Mutating a minibinder against the hydrogenase maturation factor HypA

The surface of bacterial HypA covered by this binder consisted of an exposed strand near the C-terminus and the helix beside it. The binder, an 81-residue miniprotein, lay with its third strand paired against that target strand. All structures and outcomes here came from computation, and none was measured at the bench.

Target sequence: MHELSLAMDLVEQLTEVAARENASAVTGIHVVIGAMSGVERIPFEFAFPEAARNTPMEGAVLNIEEVPVVIRCSDCCLETEIHNLLMVCPWCNSVSVEVIQGKEFIIKSMEIR

Starting binder: QEERRLHLVAAYALAERFGPERLQIRLVDDDDSTVVHFYVPADDDGYRIFTLEVKDSADEAEVDRRVEEVLAEVEEALRAQ

The predicted pose of the binder on its target:
């Protein structure tokens, strides 16, 4: 239940933010999940309502933005989305690539009342 | 520490452009990161809070990209009002 533990930690952090702002409820949350984050969208979606029960987040709208893996090639300097997780530049076949997007598991925004 | 201040210059410039009644910024230092919260007023006396987390271990290019993304989202939210 890795995603449940992540959801519970998230709810705890956001409850602290809501308390600091004297908010009565959190009505919406925008989460970004990268393809290489190690977090799966569907399990997280199922875990979040359970983690949010009896908290200010209960009933909050969960908006999940999935982002692909993007690599940058150091030989041809192009940035490219990849979907097969092969760490090779599809344009010049260089293996000198760096992951510049796709590892995210972050809160982009939340709405409070 | 100096990198965190540079990233805040763009954030504070945005806040100054829109005014404190439309955009407020709060910093929270954590054990291994700095978290910046952007408060944009929403309907019914609520707020939309955008979060930028910069880990102490992040490299400069990653931080620049994160900052640009968050500021663009905040600016779009402000213009939609």
């Amino acid at each position: 239940m890795h995603e449940l533990s992540l959801a519970m930690d998230l709810v705890e952090q956001l409850t602290e933010v809501a308390a600091r702002e004297n908010a009565s409820a959190v009505t919406g949350i925008h989460v970004v999940i990268g393809a290489m984050s190690g977090v799966e969208r569907i399990p997280f979606e199922f875990a979040f309502p359970e983690a949010a029960r009896n908290t200010p987040m209960e009933g909050a709208v969960l908006n999940i933005e999935e982002v692909p893996v993007v690599i940058r090639c150091s030989d041809c300097c192009l940035e490219t989305e990849i979907h097969n997780l092969l760490m090779v530049c599809p344009w010049c076949n260089s293996v000198s690539v760096e992951v510049i997007q796709g590892k995210e598991f972050i809160i982009k925004s939340m709405e409070i009342r | 520490q100096e990198e965190r201040r540079l990233h805040l210059v763009a954030a504070y410039a945005l806040a100054e452009r829109f005014g404190p009644e439309r955009l407020q910024i709060r910093l929270v230092d954590d054990d291994d990161s700095t978290v910046v919260h952007f408060y944009v007023p929403a309907d019914d006396d609520g707020y939309r809070i955008f979060t930028l987390e910069v880990k102490d271990s992040a490299d400069e290019a990653e931080v620049d990209r994160r900052v640009e993304e968050v500021l663009a989202e905040v600016e779009e939210a402000l213009r939609a009002q």

Initially, binder Tyr47, Ile49 and Thr51 made backbone hydrogen bonds to target Ile112, Met110 and Lys108, respectively, while binder Arg26 and Tyr39 met Glu21 on the target helix. Each variant added binder mutations to the best design so far and was compared with it.

Leu71Val with Glu76Ala sent predicted binding downward. Neither position, both in the binder's second helix, had steady contact with the target, yet the variant could not be docked reliably. The contacts did not explain this, and the starting design stayed.

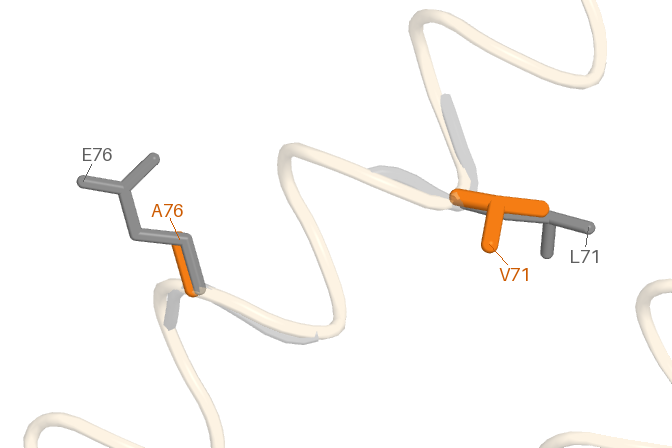
Leu71Val and Glu76Ala overlaid on the earlier pose, with old side chains gray and new ones orange; target residues, blue in these close-ups, are too distant to appear. These views use one predicted model apiece and draw its polar contacts as dashes; the description keeps to bonds found in a majority of the models.

When Arg48His, Ile49Met and Phe50Met were applied, modelled binding went down. In the binder's pairing strand, Arg48 had hydrogen-bonded to target Ser109, Ile49 had nestled against target Met110 and Ile112, and Phe50 had rested on target Ser109. No dependable binding mode remained, and no single mutation could be blamed.

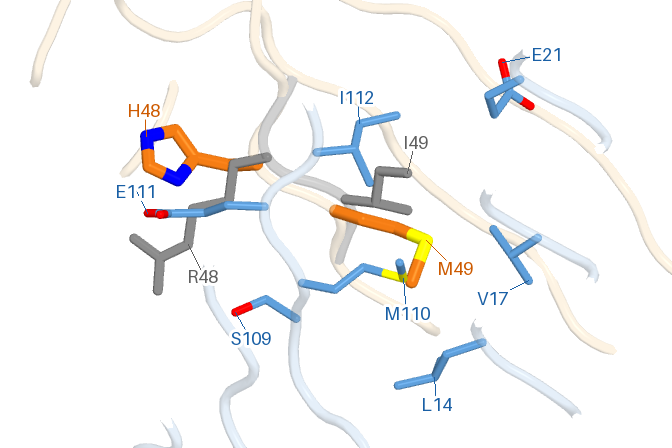
Ile49Met and Arg48His overlaid on the earlier pose, near target Ser109, Met110, Glu111 and Ile112.

With Ile49Thr and Arg66Ile, predicted affinity diminished and the binder's placement became uncertain. Binder Arg66, in the second helix, had only grazed target Ile106. Threonine keeps isoleucine's branching but is smaller and polar, so it plausibly suited the greasy target pair Met110 and Ile112 less well.

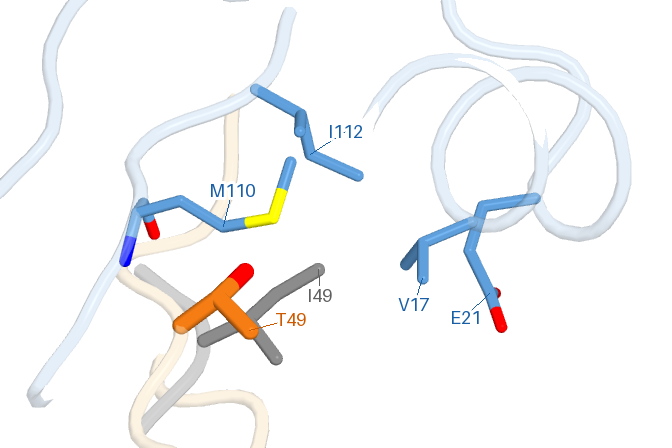
Ile49Thr overlaid on the earlier pose, near target Val17, Glu21, Met110 and Ile112.

The model said Arg26Met, Gly46Ala and Arg48Glu weakened the interface, leaving no trustworthy pose. Methionine could not maintain the salt bridge from binder Arg26, in the first strand, to target Glu21, and glutamate at 48 would have put like charge beside target Glu111. Either may have hurt. Binder Gly46 had made only glancing contact.

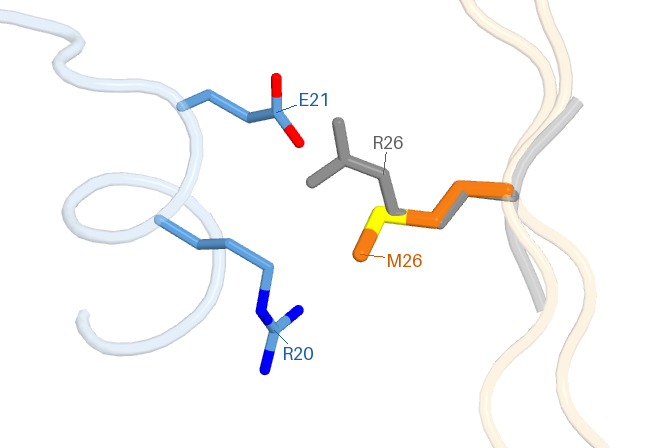
Arg26Met overlaid on the earlier pose, beside target Arg20 and Glu21.

Arg65Trp and Arg66Leu, in the second helix, produced about equivalent predicted binding and were not kept. Binder Arg65 had bridged to target Glu79 and leaned on target Ile100, but also sat near the like-charged target Arg72. Tryptophan merely brushed the target and leucine had no steady contact, suggesting that these arginines contributed little overall.

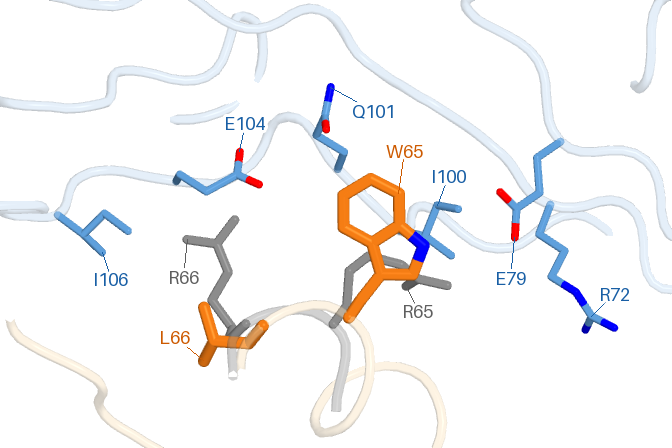
Arg65Trp and Arg66Leu with target Arg72, Glu79, Ile100 and Ile106.

For Thr51Ile and Arg66Asn, computed binding moved upward, making this the best design so far. Binder Ile51 kept the backbone bond to target Lys108 and added packing against target Ile107, while binder His37 settled onto target Val17. Binder Asn66 had no steady partner, so the likelier cause was isoleucine, which favors strands and offered a nonpolar surface to a nonpolar neighbor.

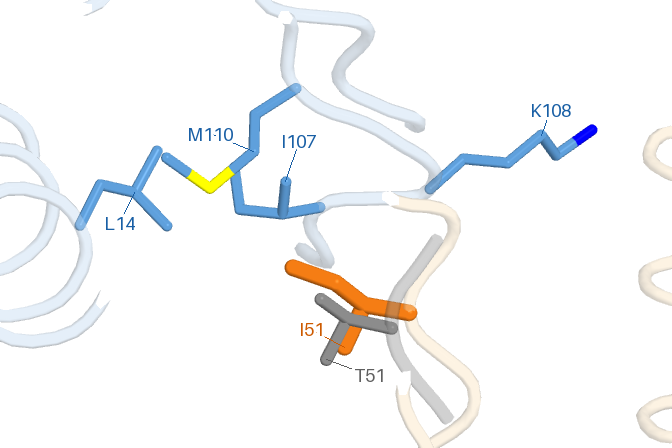
Thr51Ile among target Leu14, Ile107, Lys108 and Met110.

Once Arg48Tyr and Ile49Ala were introduced, predicted binding fell sharply, and no convincing complex emerged. Tyrosine removed the positive charge beside target Ser109 and Glu111, and alanine left little to cover target Met110 and Ile112. Both were credible causes.

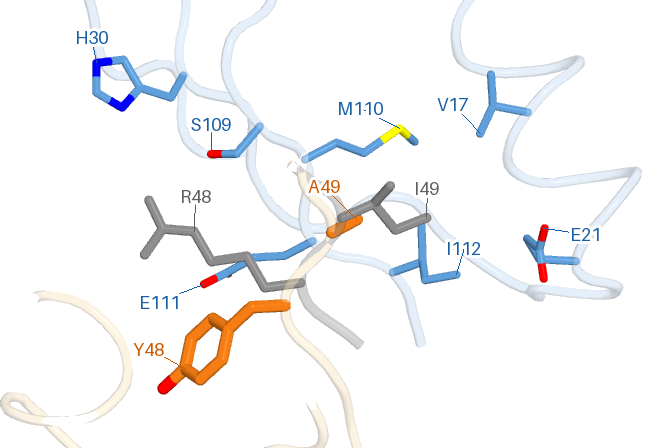
Ile49Ala and Arg48Tyr overlaid on the earlier pose, near target Ser109, Met110, Glu111 and Ile112.

His37Asn with Asp44Thr roughly retained predicted affinity and was not adopted. The binder's second strand lost its contact with target Val17, and its loop residue 44 lost a faint one with target Arg113. Apparently neither was essential.

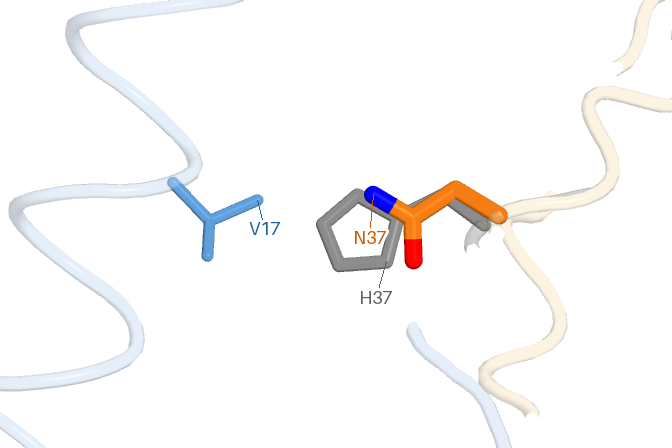
His37Asn beside target Val17.

According to the model, Tyr47Arg and Asn66Arg strengthened the interface, and both were carried forward. Binder Arg47 preserved tyrosine's backbone bond and packing with target Ile112, and also reached target Glu21 with a salt bridge and a hydrogen bond to its backbone. Arginine's long stem and charged tip suited that mixed site, though the restored binder Arg66, skimming target Glu104 and Ile106, may have contributed.

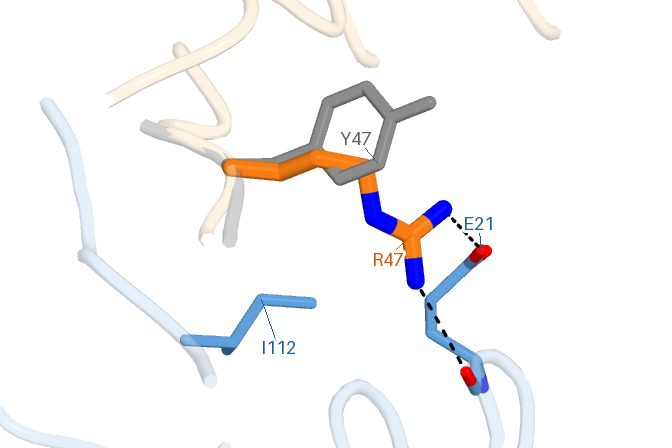
Tyr47Arg with target Glu21 and Ile112.

Val9Gly and Val28Ile produced tighter predicted binding and became part of the best design so far. Position 9, in the binder's first helix, had no steady target contact before or after, and Ile28, in its first strand, only just reached target Arg20. The contacts offered no real explanation.

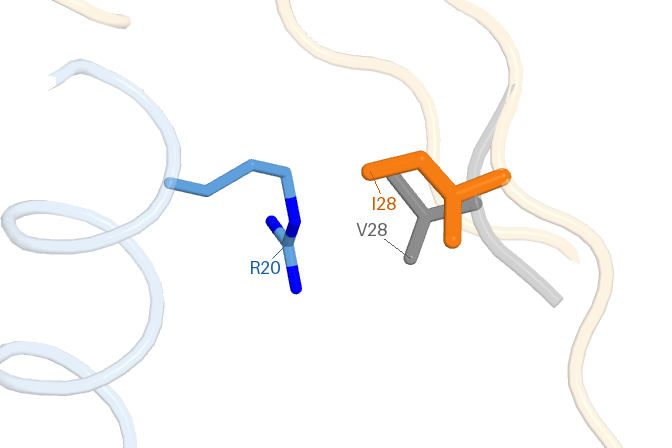
Val28Ile beside target Arg20.

Gly46Asp with Ile49Ala drove modelled binding steeply downward. Binder Asp46, at the start of the pairing strand, gained a salt bridge to target Arg113 but sat near the like-charged target Glu111. Binder Ala49 kept its backbone bond to target Met110 while losing the packing on target Met110 and Ile112. With alanine here in both heavy losses so far, the missing hydrophobic bulk was the stronger suspect.

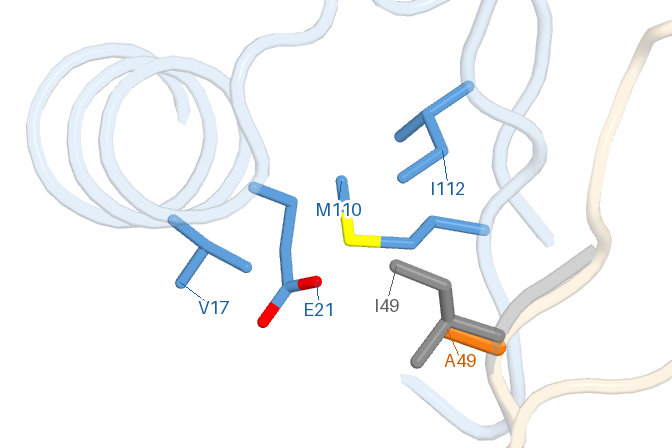
Ile49Ala with target Val17, Glu21, Met110 and Ile112.

With Tyr39Ile and Glu73Asp applied, predicted binding went up, and both were kept. Binder Ile39, in the second strand, still lay against target Glu21 without tyrosine's hydrogen bond. In the second helix, the shorter binder Asp73 held the salt bridge to target Lys108 and no longer sat near target Glu65, perhaps easing repulsion. Binder Asp44 also gained a backbone hydrogen bond to target Arg113, and binder Arg26 was no longer close to target Arg20. The credit could not be divided.

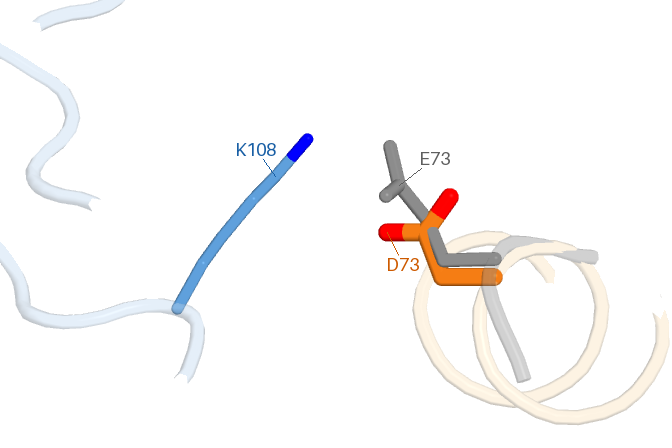
Glu73Asp beside target Lys108.

Under Arg48Thr and Ile49Tyr, predicted affinity diminished greatly. Binder Thr48 touched target Glu111 but lost arginine's hold on target Ser109. Binder Tyr49 kept the old contacts and added a hydrogen bond to target Glu21, yet binder Ile39 lost its packing on that glutamate and binder Arg47 its hydrogen bond to it. The ring may have crowded out its neighbors.

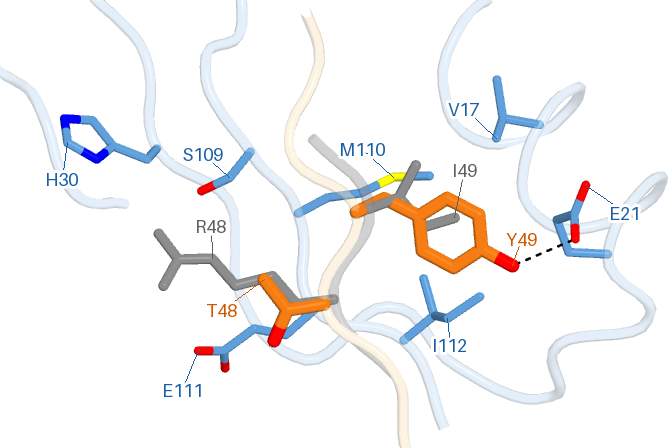
Ile49Tyr and Arg48Thr with target Glu21, Ser109, Met110, Glu111 and Ile112.

The model indicated that Ile49Trp and Arg65Phe severely weakened the interface, with no reliable pose left. Binder Arg65 had been only lightly touching target Ile100, and an aromatic had been tolerated there earlier. More likely, tryptophan was too large for isoleucine's place against target Met110 and Ile112.

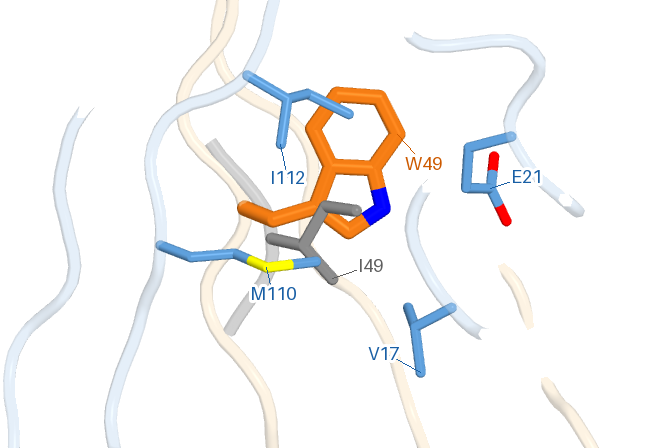
Ile49Trp with target Val17, Glu21, Met110 and Ile112.

Asp44Gln, Arg47Trp and Arg66Met gave much the same computed binding and were set aside. Binder Gln44 and Met66 had no steady contacts. Binder Trp47 gave up the polar links to target Glu21 but kept the backbone bond and packing with target Ile112, hinting that those links were less decisive than they had looked.

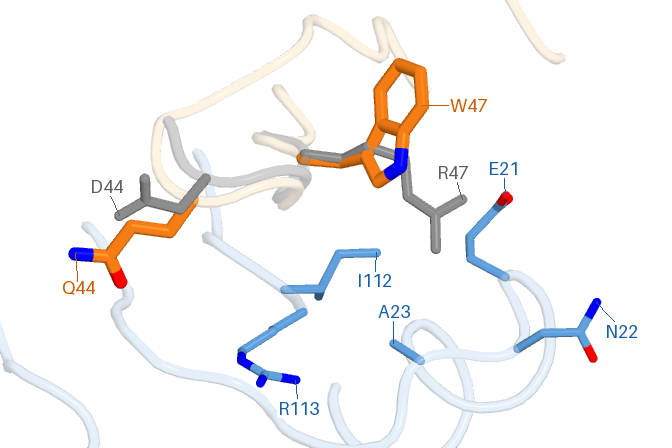
Arg47Trp and Asp44Gln near target Glu21, Ile112 and Arg113.

For Ile49Phe and Glu69Arg, predicted binding headed downward. Binder Phe49 kept its backbone bond, but its packing shifted from target Met110 toward target Glu21, and binder Ile39 again lost contact with that glutamate. Binder Arg69, in the second helix, just grazed target Gln101 and Glu104. A poorly fitting ring again seemed the likelier cause.

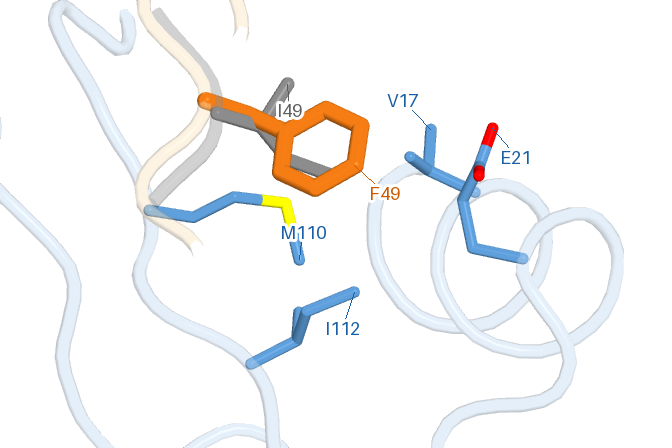
Ile49Phe with target Val17, Glu21, Met110 and Ile112.

When Val35Glu, Gly46Glu and Ala77Gln were added, modelled binding rose, and all were kept. Where glycine had scarcely touched, binder Glu46 packed against target Thr27 and Arg113, hydrogen-bonding to the former and forming a salt bridge with the latter. Binder Arg48 traded its hydrogen bond with target Ser109 for a salt bridge to target Glu111, while binder Arg47 lost its salt bridge and binder Asp44 its backbone bond. Binder Glu35 only brushed target Gln13 and binder Gln77 had no steady contact, so glutamate's reach and charge at 46 were the probable source of the gain.

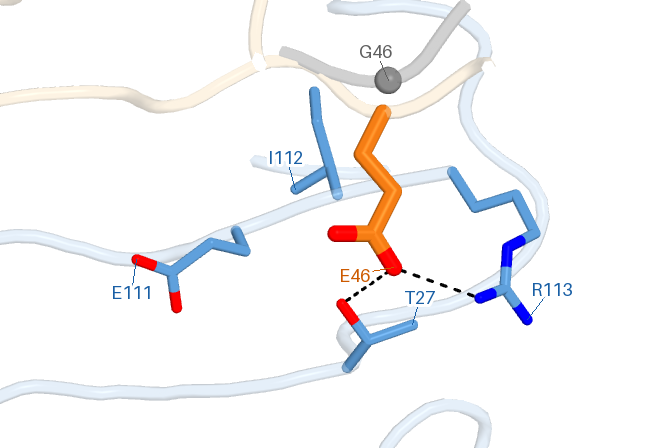
Gly46Glu with target Thr27, Glu111, Ile112 and Arg113.

That variant was the overall best, with a confidently modelled interface and far better predicted binding than the start. It carried Val9Gly, Val28Ile, Val35Glu, Tyr39Ile, Gly46Glu, Tyr47Arg, Thr51Ile, Glu73Asp and Ala77Gln.

Final binder: QEERRLHLGAAYALAERFGPERLQIRLIDDDDSTEVHFIVPADDDERRIFILEVKDSADEAEVDRRVEEVLADVEEQLRAQ

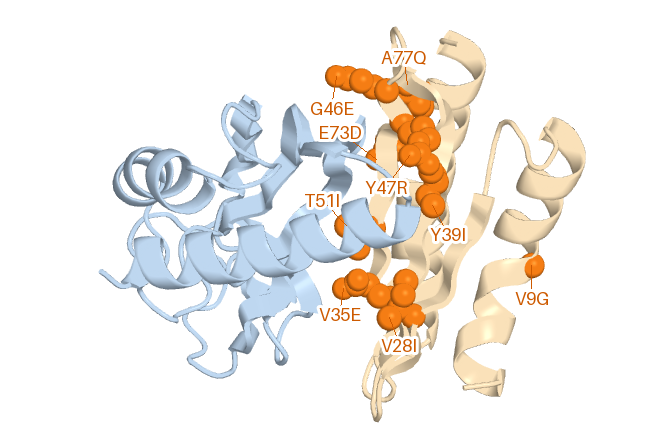
The final complex, with the target pale blue, the binder pale orange and side chains that differ from the start as orange spheres.

Overall, the predictions favored a binder strand paired through positions 47, 49 and 51 with target Ile112, Met110 and Lys108. They preferred isoleucine at 49 against target Met110 and Ile112, and at 51 against target Ile107. Position 47 accepted long or aromatic side chains that covered target Ile112. Around this core they favored complementary charges, with binder Glu46 facing target Arg113, binder Arg48 facing target Glu111 and binder Arg26 facing target Glu21. Binder Phe50 and Ile39 added packing, while positions 37, 44, 65 and 66 looked forgiving.

The main thing the predictions argued against was replacing binder Ile49. Smaller, polar, flexible and aromatic substitutes all appeared only in poorer variants, although always alongside other mutations. Replacing binder Arg48 also accompanied a predicted loss every time, usually together with a change at 49. Extra polar contacts did not rescue variants that disturbed this part of the strand.